User: The site to be covered on this target is awkward: oily leucines and aromatic rings on helices, beside loops with polar and charged groups. A binder needs greasy side chains without becoming greasy everywhere. What are the starting points?

Model: The target is a barrier-to-autointegration factor-like protein from the nasuta subgroup of fruit flies, possibly one domain of it. The binder is a nanobody, whose three variable loops are CDR1, CDR2 and CDR3. Residues are numbered sequentially along each chain.

Target sequence: MNRDYPSTSQKQRDFMEPMGDKLVTRLPGIGETLGDRMTNAGYQKASQVLGQYLAVDQNRQEFGHFMKDTCNANTKQSSDCYNGLKEWTREFL

Starting nanobody: QVQLQESGGGLVQAGGSLRLSCAASGNISDLKFFGWYRQAPGKEREFVAAIILEELIFYADSVKGRFTISRDNAKNTVYLQMNSLKPEDTAVYYCASDIKTYWGQGTQVTVSS

The predicted pose of the binder on its target:
């Protein structure tokens, strides 16, 4: 199913650029609260979360478990983050 | 239009080292992702390491500190240096590019106890 780019949130649209040293809070679905939890768990940079997305072979359910276990993300937050990483990898990889 | 060729596999004793090579040829100028994956008998293929945009490097937790991925742009070759090898590292290792669009045929690594 194709992603509807006009419906992409502002944050997801802003994330569609090279990742560099961006903090984890730049990821769709990760605000200050989840970002603090992610940072405390050792995931300060967005690229580290991208690494986990790759480590679970882009599996949506396993990534959701990672998000829940690491920062107590709800289903929407996990899905937003997953979709942002999926679109980023499609665009830049 | 992209060919990946792995080499460097073999039999090694636990604690030993191997360096795998993945030589890329064809229309390779746009390749931004290079990854190593492995598949042990009876298991699903799993991620090992990746180098992305020549700047981002990732490792699976099981290999951190023991394996090092690197890229030699002059030779269009990606390497996986594997140190402190363990029997559980026994697998066929595959090189992949362009997020699993292009795959090599794999090279066998066997670590004996």
């Amino acid at each position: 199913m194709n992603r509807d780019y006009p419906s992409t949130s502002q944050k997801q649209r802003d994330f569609m650029e090279p990742m560099g040293d961006k903090l984890v809070t730049r990821l769709p679905g990760i605000g200050e609260t989840l970002g603090d939890r992610m940072t405390n768990a050792g995931y300060q940079k967005a690229s580290q979360v991208l690494g986990q997305y790759l480590a679970v072979d882009q599996n949506r359910q396993e990534f959701g478990h990672f998000m829940k276990d690491t920062c107590n993300a709800n289903t929407k937050q996990s899905s937003d983050c997953y979709n942002g990483l999926k679109e980023w990898t499609r665009e830049f990889l | 239009q992209v060919q990946l060729q792995e080499s460097g596999g073999g039999l090694v004793q636990a604690g030993g080292s191997l360096r795998l090579s993945c030589a890329a040829s064809g229309n390779i100028s746009d390749l931004k992702f290079f990854g190593w994956y492995r598949q042990a008998p009876g298991k699903e293929r799993e991620f090992v390491a990746a180098i992305i945009l020549e700047e981002l490097i990732f490792y699976a937790d099981s290999v951190k500190g023991r394996f090092t991925i690197s890229r030699d742009n002059a030779k269009n070759t990606v390497y996986l240096q594997m140190n402190s090898l363990k029997p559980e590292d026994t697998a066929v290792y595959y090189c992949a590019s362009d997020i699993k669009t292009y795959w090599g045929q794999g090279t066998q690594v066997t670590v004996s106890s």

Structures and outcomes alike are computed here; nothing has been measured in a laboratory. The starting design has no reliably modelled placement on the target.

User: Take CDR2 first. What do E55S and L56N do together, removing a negative charge and an oily side chain?

Model: The design comes out behind in the prediction, so the start remains the working design. Neither version has a trustworthy placement, so contacts can't explain the result or separate the two substitutions.

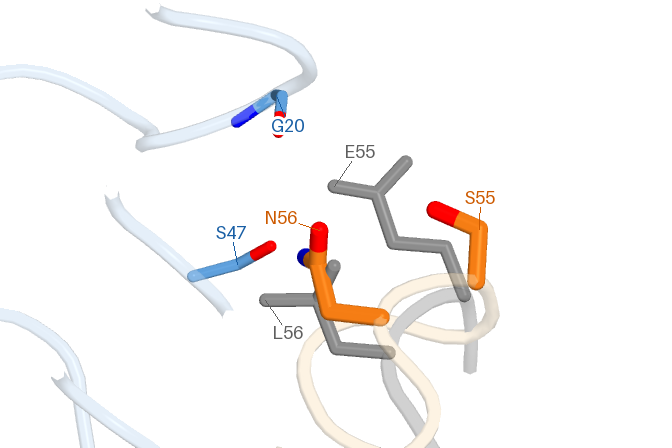
E55S and L56N in close-up, with the target's Gly20 and Ser47; old side chains are gray, new ones orange and target residues blue. Throughout, dashed lines are the polar contacts of just the one model drawn; a bond that most other predictions lack is treated as absent in the text.

User: Next door, I52S swaps an oily side chain for a small polar one, and L53Y brings in an aromatic ring. How does that pair fare?

Model: It is disfavored by the calculation and not kept. Again there is no dependable placement before or after, so the cause stays open, as does each substitution's share.

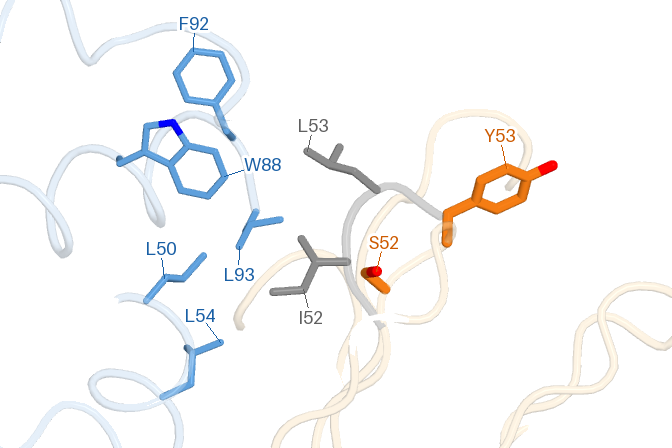
I52S and L53Y in close-up, with the target's Leu50, Leu54, Trp88, Phe92 and Leu93.

User: What about CDR1, where F33V trims an aromatic ring to a small branched side chain?

Model: Predicted binding is weaker, and Phe33 stays. This substitution stands alone, so the loss belongs to it, but without a reliable pose the contacts can't say why.

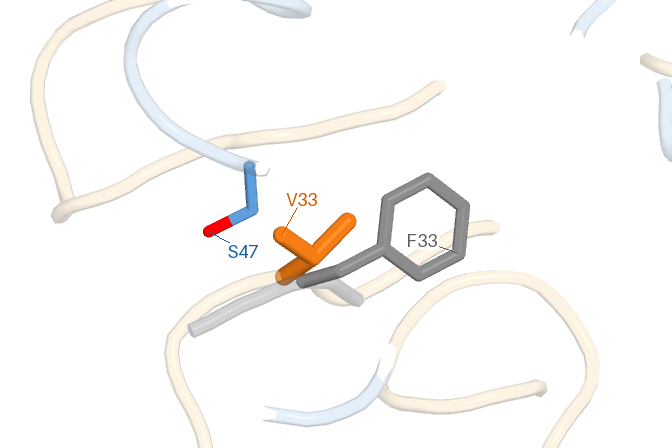
F33V in close-up, with the old binder laid onto the new pose and the target's Ser47 drawn.

User: Suppose L53Y returns, now with D98K in CDR3, which turns a negative charge positive?

Model: This design comes out far ahead in the prediction and becomes the working design, carrying Tyr53 and Lys98. In the model, Tyr53 lightly touches the target's Phe92, and Lys98 lightly touches its Leu93. An aromatic ring plausibly suits the neighborhood of Phe92, but such slight contacts don't account for so large a gain, and the two substitutions can't be separated.

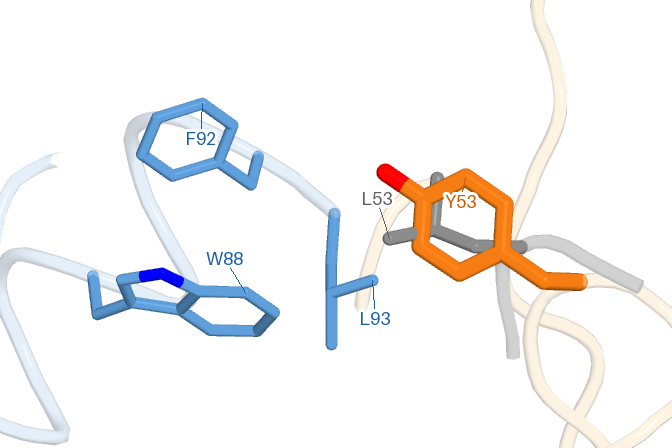
L53Y in close-up, with the target's Trp88, Phe92 and Leu93.

User: From there, F33V can be tried again, joined by F58V in CDR2. Both shrink a phenylalanine. What happens?

Model: The pair is computed to be unfavorable, and both phenylalanines stay. Phe33 rests on the target's Leu54 and Leu93, while Val33 keeps only Leu93. At position 58, contact with Leu54 gives way to contact with Ala55, and Gly51 is kept. Ile52 gains Leu54, but Ile99 loses Gln58 and Thr89. Smaller side chains probably cover this oily surface less well, though the blame can't be divided.

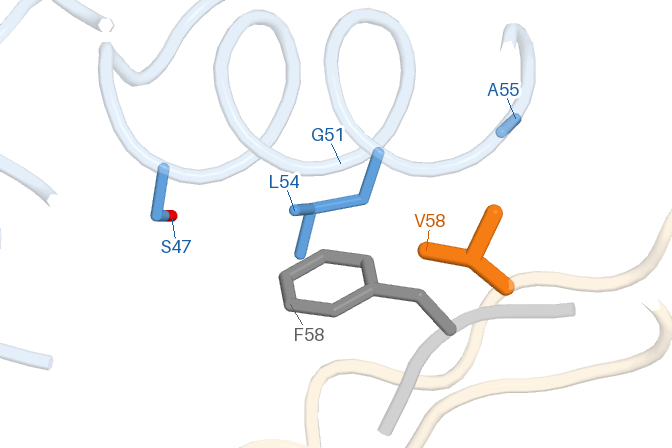
F58V in close-up, with the target's Ser47, Gly51, Leu54 and Ala55.

User: And F58T alone, which makes position 58 both smaller and polar?

Model: It is favored by the calculation, and Thr58 joins the working design. Phe58 touches the target's Gly51 and Leu54; Thr58 keeps both and adds a side-chain hydrogen bond to the backbone of Gly51. That bond, which phenylalanine's side chain can't make, is a likely reason. Elsewhere, Phe47's backbone gains a hydrogen bond to Asp57, Ile52 reaches Leu54, and Leu56 reaches Leu50.

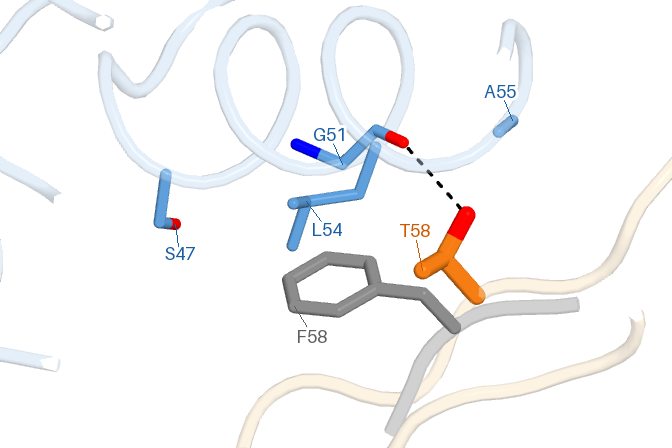
F58T in close-up, with the target's Ser47, Gly51, Leu54 and Ala55.

User: Does the neighboring Y59T, another move to threonine, act the same way?

Model: No, it is expected to reduce affinity, so Tyr59 stays. Both side chains only graze the target's Ala55, so the interface contacts don't explain the drop.

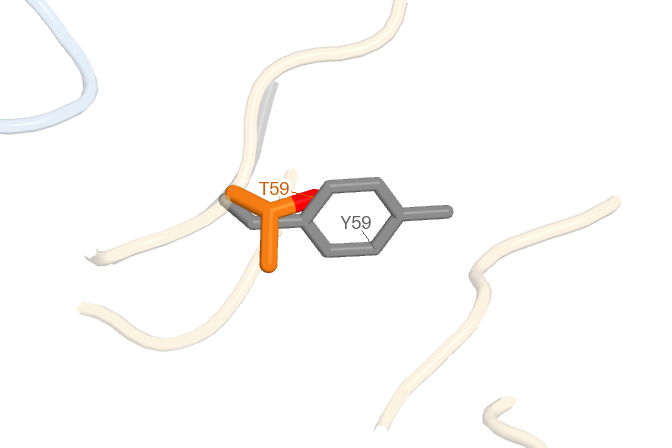
Y59T in close-up, with no target residue near enough to be drawn.

User: In CDR3, K100T removes a positive charge but keeps a polar group. Does the charge matter?

Model: It seems to: the design falls far behind in the prediction, and Lys100 is retained. Lys100 forms a salt bridge with the target's Asp57, whereas Thr100 has no lasting contact with the target. The hydrogen bond from Phe47's backbone to Asp57 disappears too. Uncharged threonine can't replace the salt bridge, which probably explains much of the loss.

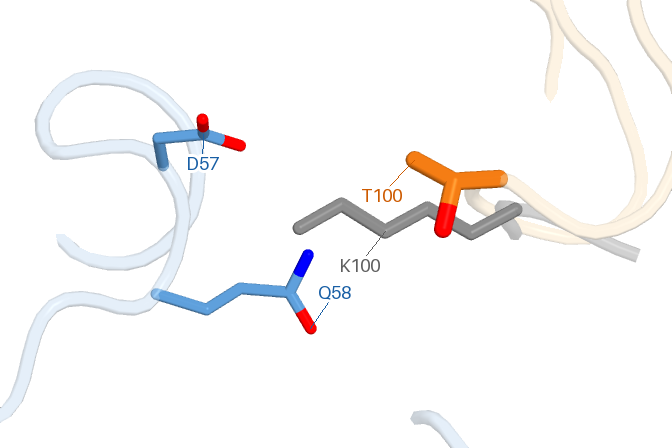
K100T in close-up, with the target's Asp57 and Gln58.

User: Now K32N in CDR1 with I52V in CDR2: one gives up a charge, the other trims an oily side chain. Where does that land?

Model: Ahead: predicted binding is stronger, and Asn32 and Val52 enter the working design. Lys32 merely brushes the target's Phe92 and Leu93, while Asn32's side chain hydrogen-bonds to the backbone of Phe92. Val52 keeps contact with Leu93 but gives up Leu54. The new hydrogen bond may well help, yet the pair doesn't show which substitution matters more.

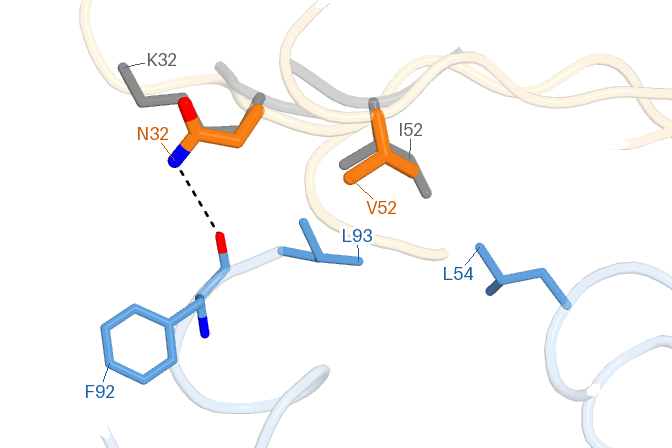
K32N and I52V in close-up, with the target's Leu54, Phe92 and Leu93.

User: Consider I99L, a reshaped oily side chain, with T101R, which adds a long positive one. Any effect?

Model: The prediction is essentially level, so the working design stands. Ile99 touches the target's Gln58, Thr89 and Leu93; Leu99 holds only Leu93, though the backbone-to-backbone hydrogen bond with Leu93 survives. Arg101 lightly meets Arg90 and Leu93, where Thr101 has no steady contact. Two positive charges near each other offer little obvious benefit.

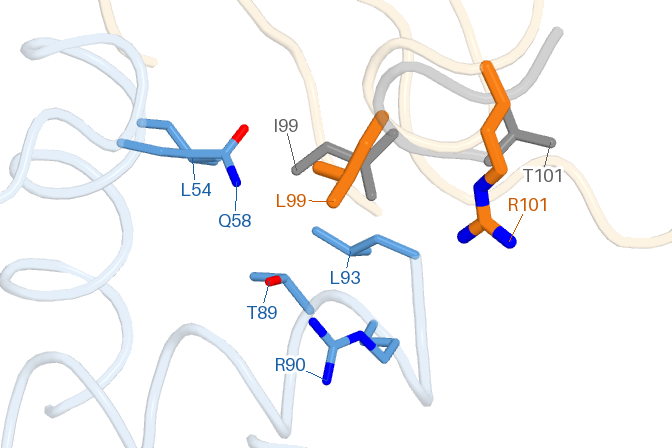
I99L and T101R in close-up, with the target's Leu54, Gln58, Thr89, Arg90 and Leu93.

User: What if the loops become oilier, with N32I in CDR1 and L56F in CDR2?

Model: Predicted binding is much weaker, and neither is kept. Ile32 leans on the target's Leu93 but can't make Asn32's hydrogen bond to the backbone of Phe92. Phe56 touches Gly51 without the Leu50 contact that Leu56 has. The lost hydrogen bond is a plausible contributor, but the damage can't be assigned to one substitution.

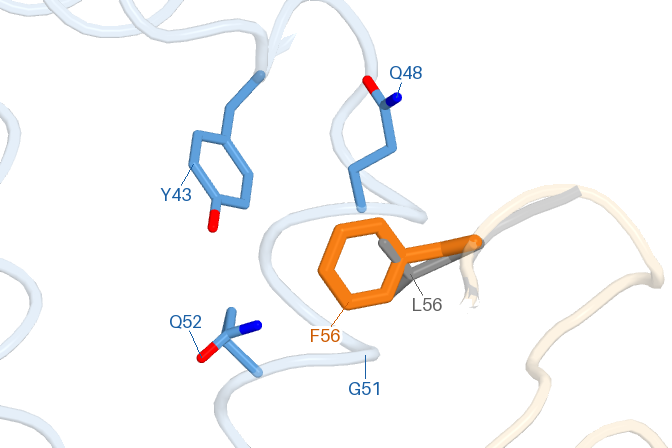
L56F in close-up, with the old binder laid onto the new pose and the target's Tyr43, Gln48, Gly51 and Gln52 drawn.

User: How about L56M, a more flexible oily side chain, with T58F, which restores the original aromatic ring?

Model: That design comes out behind in the prediction, so Leu56 and Thr58 remain. Met56 trades contact with the target's Leu50 and Gly51 for faint touches on Ser47 and Trp88. Phe58 adds Leu50 to Gly51 and Leu54 but loses Thr58's hydrogen bond to the backbone of Gly51. That loss fits the earlier gain from F58T, though L56M may also contribute.

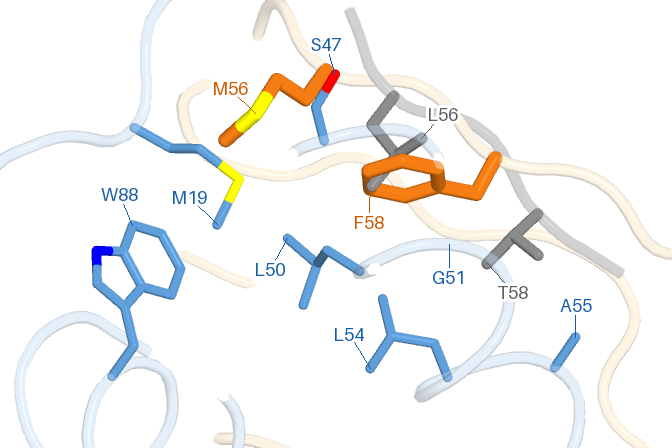
L56M and T58F in close-up, with the target's Met19, Ser47, Leu50, Gly51, Leu54, Ala55 and Trp88.

User: Position 52 now holds valine. Would V52L, slightly larger and still oily, do better?

Model: It is computed to be unfavorable, and Val52 stays. Leu52 touches the target's Leu54 as well as Leu93, whereas Val52 touches only Leu93. The added contact therefore doesn't bring a gain, and the contacts leave the reason unclear.

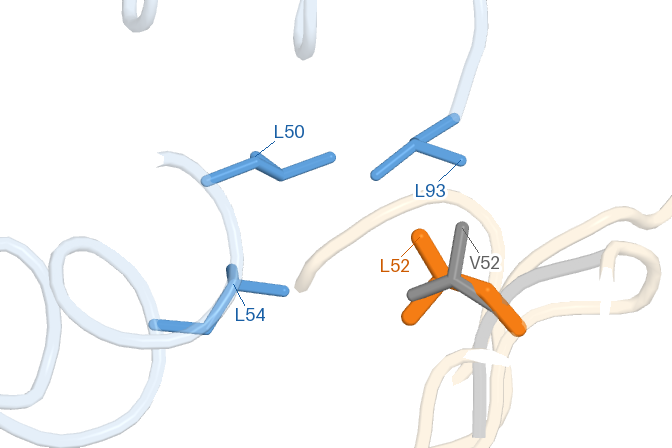
V52L in close-up, with the target's Leu50, Leu54 and Leu93.

User: And L56M again, this time with F34Y, which puts a hydroxyl on a CDR1 ring?

Model: The calculation finds almost no difference, so the working design is unchanged. Met56 keeps the target's Leu50 and Gly51 and adds Ser47, while residue 34 has no steady contact in either form. Leucine and methionine are both oily and similar in size, which may be why the swap is tolerated here.

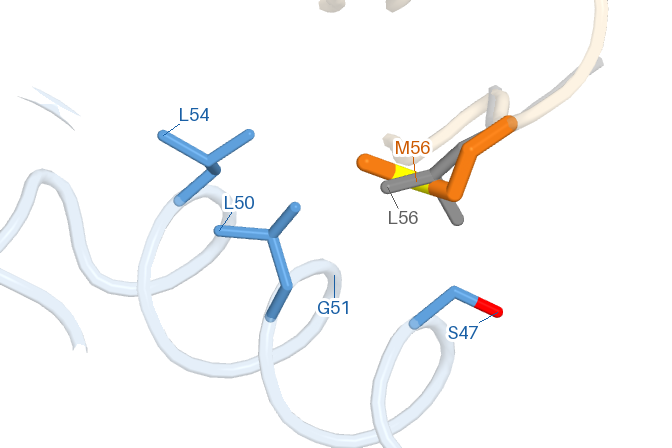
L56M in close-up, with the target's Ser47, Leu50, Gly51 and Leu54.

User: What follows from F33H and Y59N, which make two aromatic positions more polar?

Model: A large predicted loss; both are rejected. His33 still touches the target's Leu54 and Leu93, but Asn59 loses Tyr59's faint touch on Ala55. Thr58 gains Ala55 yet loses its hydrogen bond to Gly51's backbone, and Ile99 loses Gln58 and its backbone pairing with Leu93. Those lost hydrogen bonds probably matter, but which substitution disturbs them is unresolved.

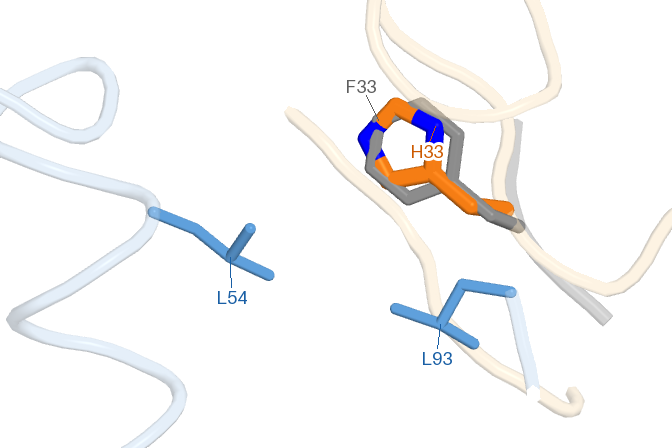
F33H in close-up, with the target's Leu54 and Leu93.

User: Try N32Y with I99H: an aromatic ring in CDR1 and a polar one in CDR3?

Model: The pair is expected to reduce affinity, so Asn32 and Ile99 remain. Tyr32 only skims the target's Phe92 and Leu93, without Asn32's hydrogen bond to the Phe92 backbone. His99 gains a hydrogen bond to Gln58 and keeps the backbone pairing with Leu93, but drops Thr89. The new bond evidently doesn't make up for the rest, whichever substitution costs more.

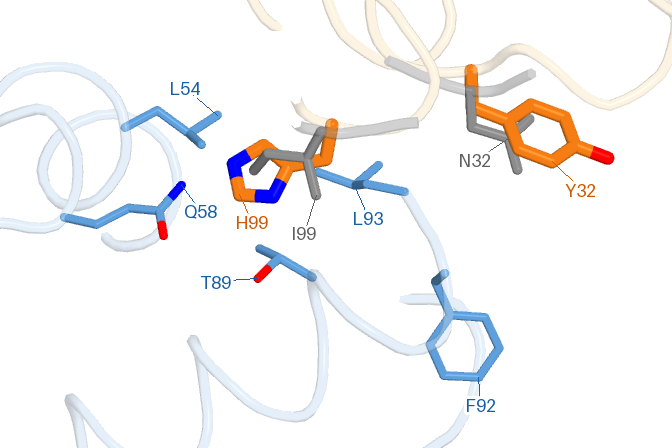
N32Y and I99H in close-up, with the target's Leu54, Gln58, Thr89, Phe92 and Leu93.

User: And I99L by itself?

Model: It is neither favored nor disfavored, so Ile99 stays. Leu99 loses the target's Gln58 but keeps Thr89, Leu93 and the backbone pairing. Both side chains are oily and equal in size, which fits the level result.

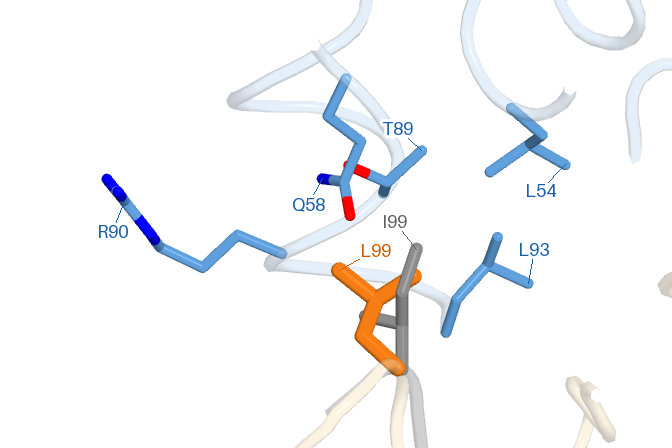
I99L in close-up, with the target's Leu54, Gln58, Thr89, Arg90 and Leu93.

User: Which design stands at the end?

Model: The one carrying L53Y, D98K, F58T, K32N and I52V. It is predicted to be far better than the start, with moderate confidence in its modelled interface.

Best design: QVQLQESGGGLVQAGGSLRLSCAASGNISDLNFFGWYRQAPGKEREFVAAIVYEELITYADSVKGRFTISRDNAKNTVYLQMNSLKPEDTAVYYCASKIKTYWGQGTQVTVSS

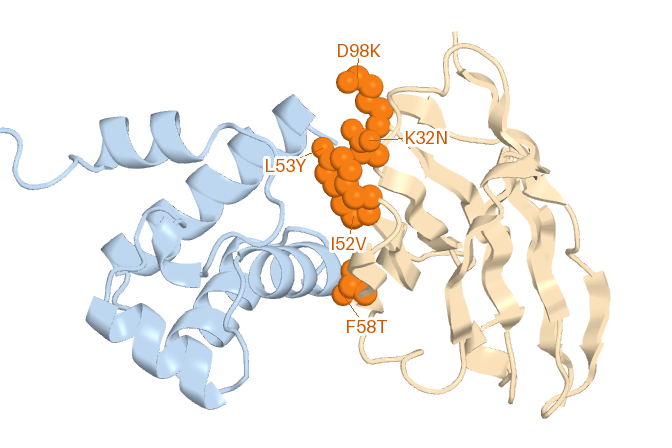
The whole final complex, with the target pale blue, the binder pale orange and the side chains that differ from the start shown as orange spheres.

User: So what does this target want from a binder?

Model: The predictions favor oily contacts anchored by a few well-placed polar ones. The clearest single lessons are Lys100, whose positive charge pairs with the target's Asp57, and Thr58, small and able to hydrogen-bond to Gly51's backbone. Phe33 should stay aromatic and oily: valine alone is unfavorable, and histidine does badly alongside Y59N. Tyr59 is also worth keeping, for reasons the contacts don't show.

At position 52, valine is preferred to leucine. Position 99 accepts isoleucine or leucine against Leu93, and position 56 suits leucine, with methionine apparently tolerated. Asn32 looks useful for its bond to Phe92's backbone; isoleucine and tyrosine there both come out behind, but always with a partner substitution. Tyr53, which ends up against Trp88, arrives with Lys98, so their separate value is unknown. Phe47, in the framework, touches Leu54, Ala55 and Asp57, but no substitution tests it.

What to avoid is losing the charge at 100, or trading the polar side chains at 32 and 58 for oily bulk. Extra contact alone is a poor guide, as V52L shows.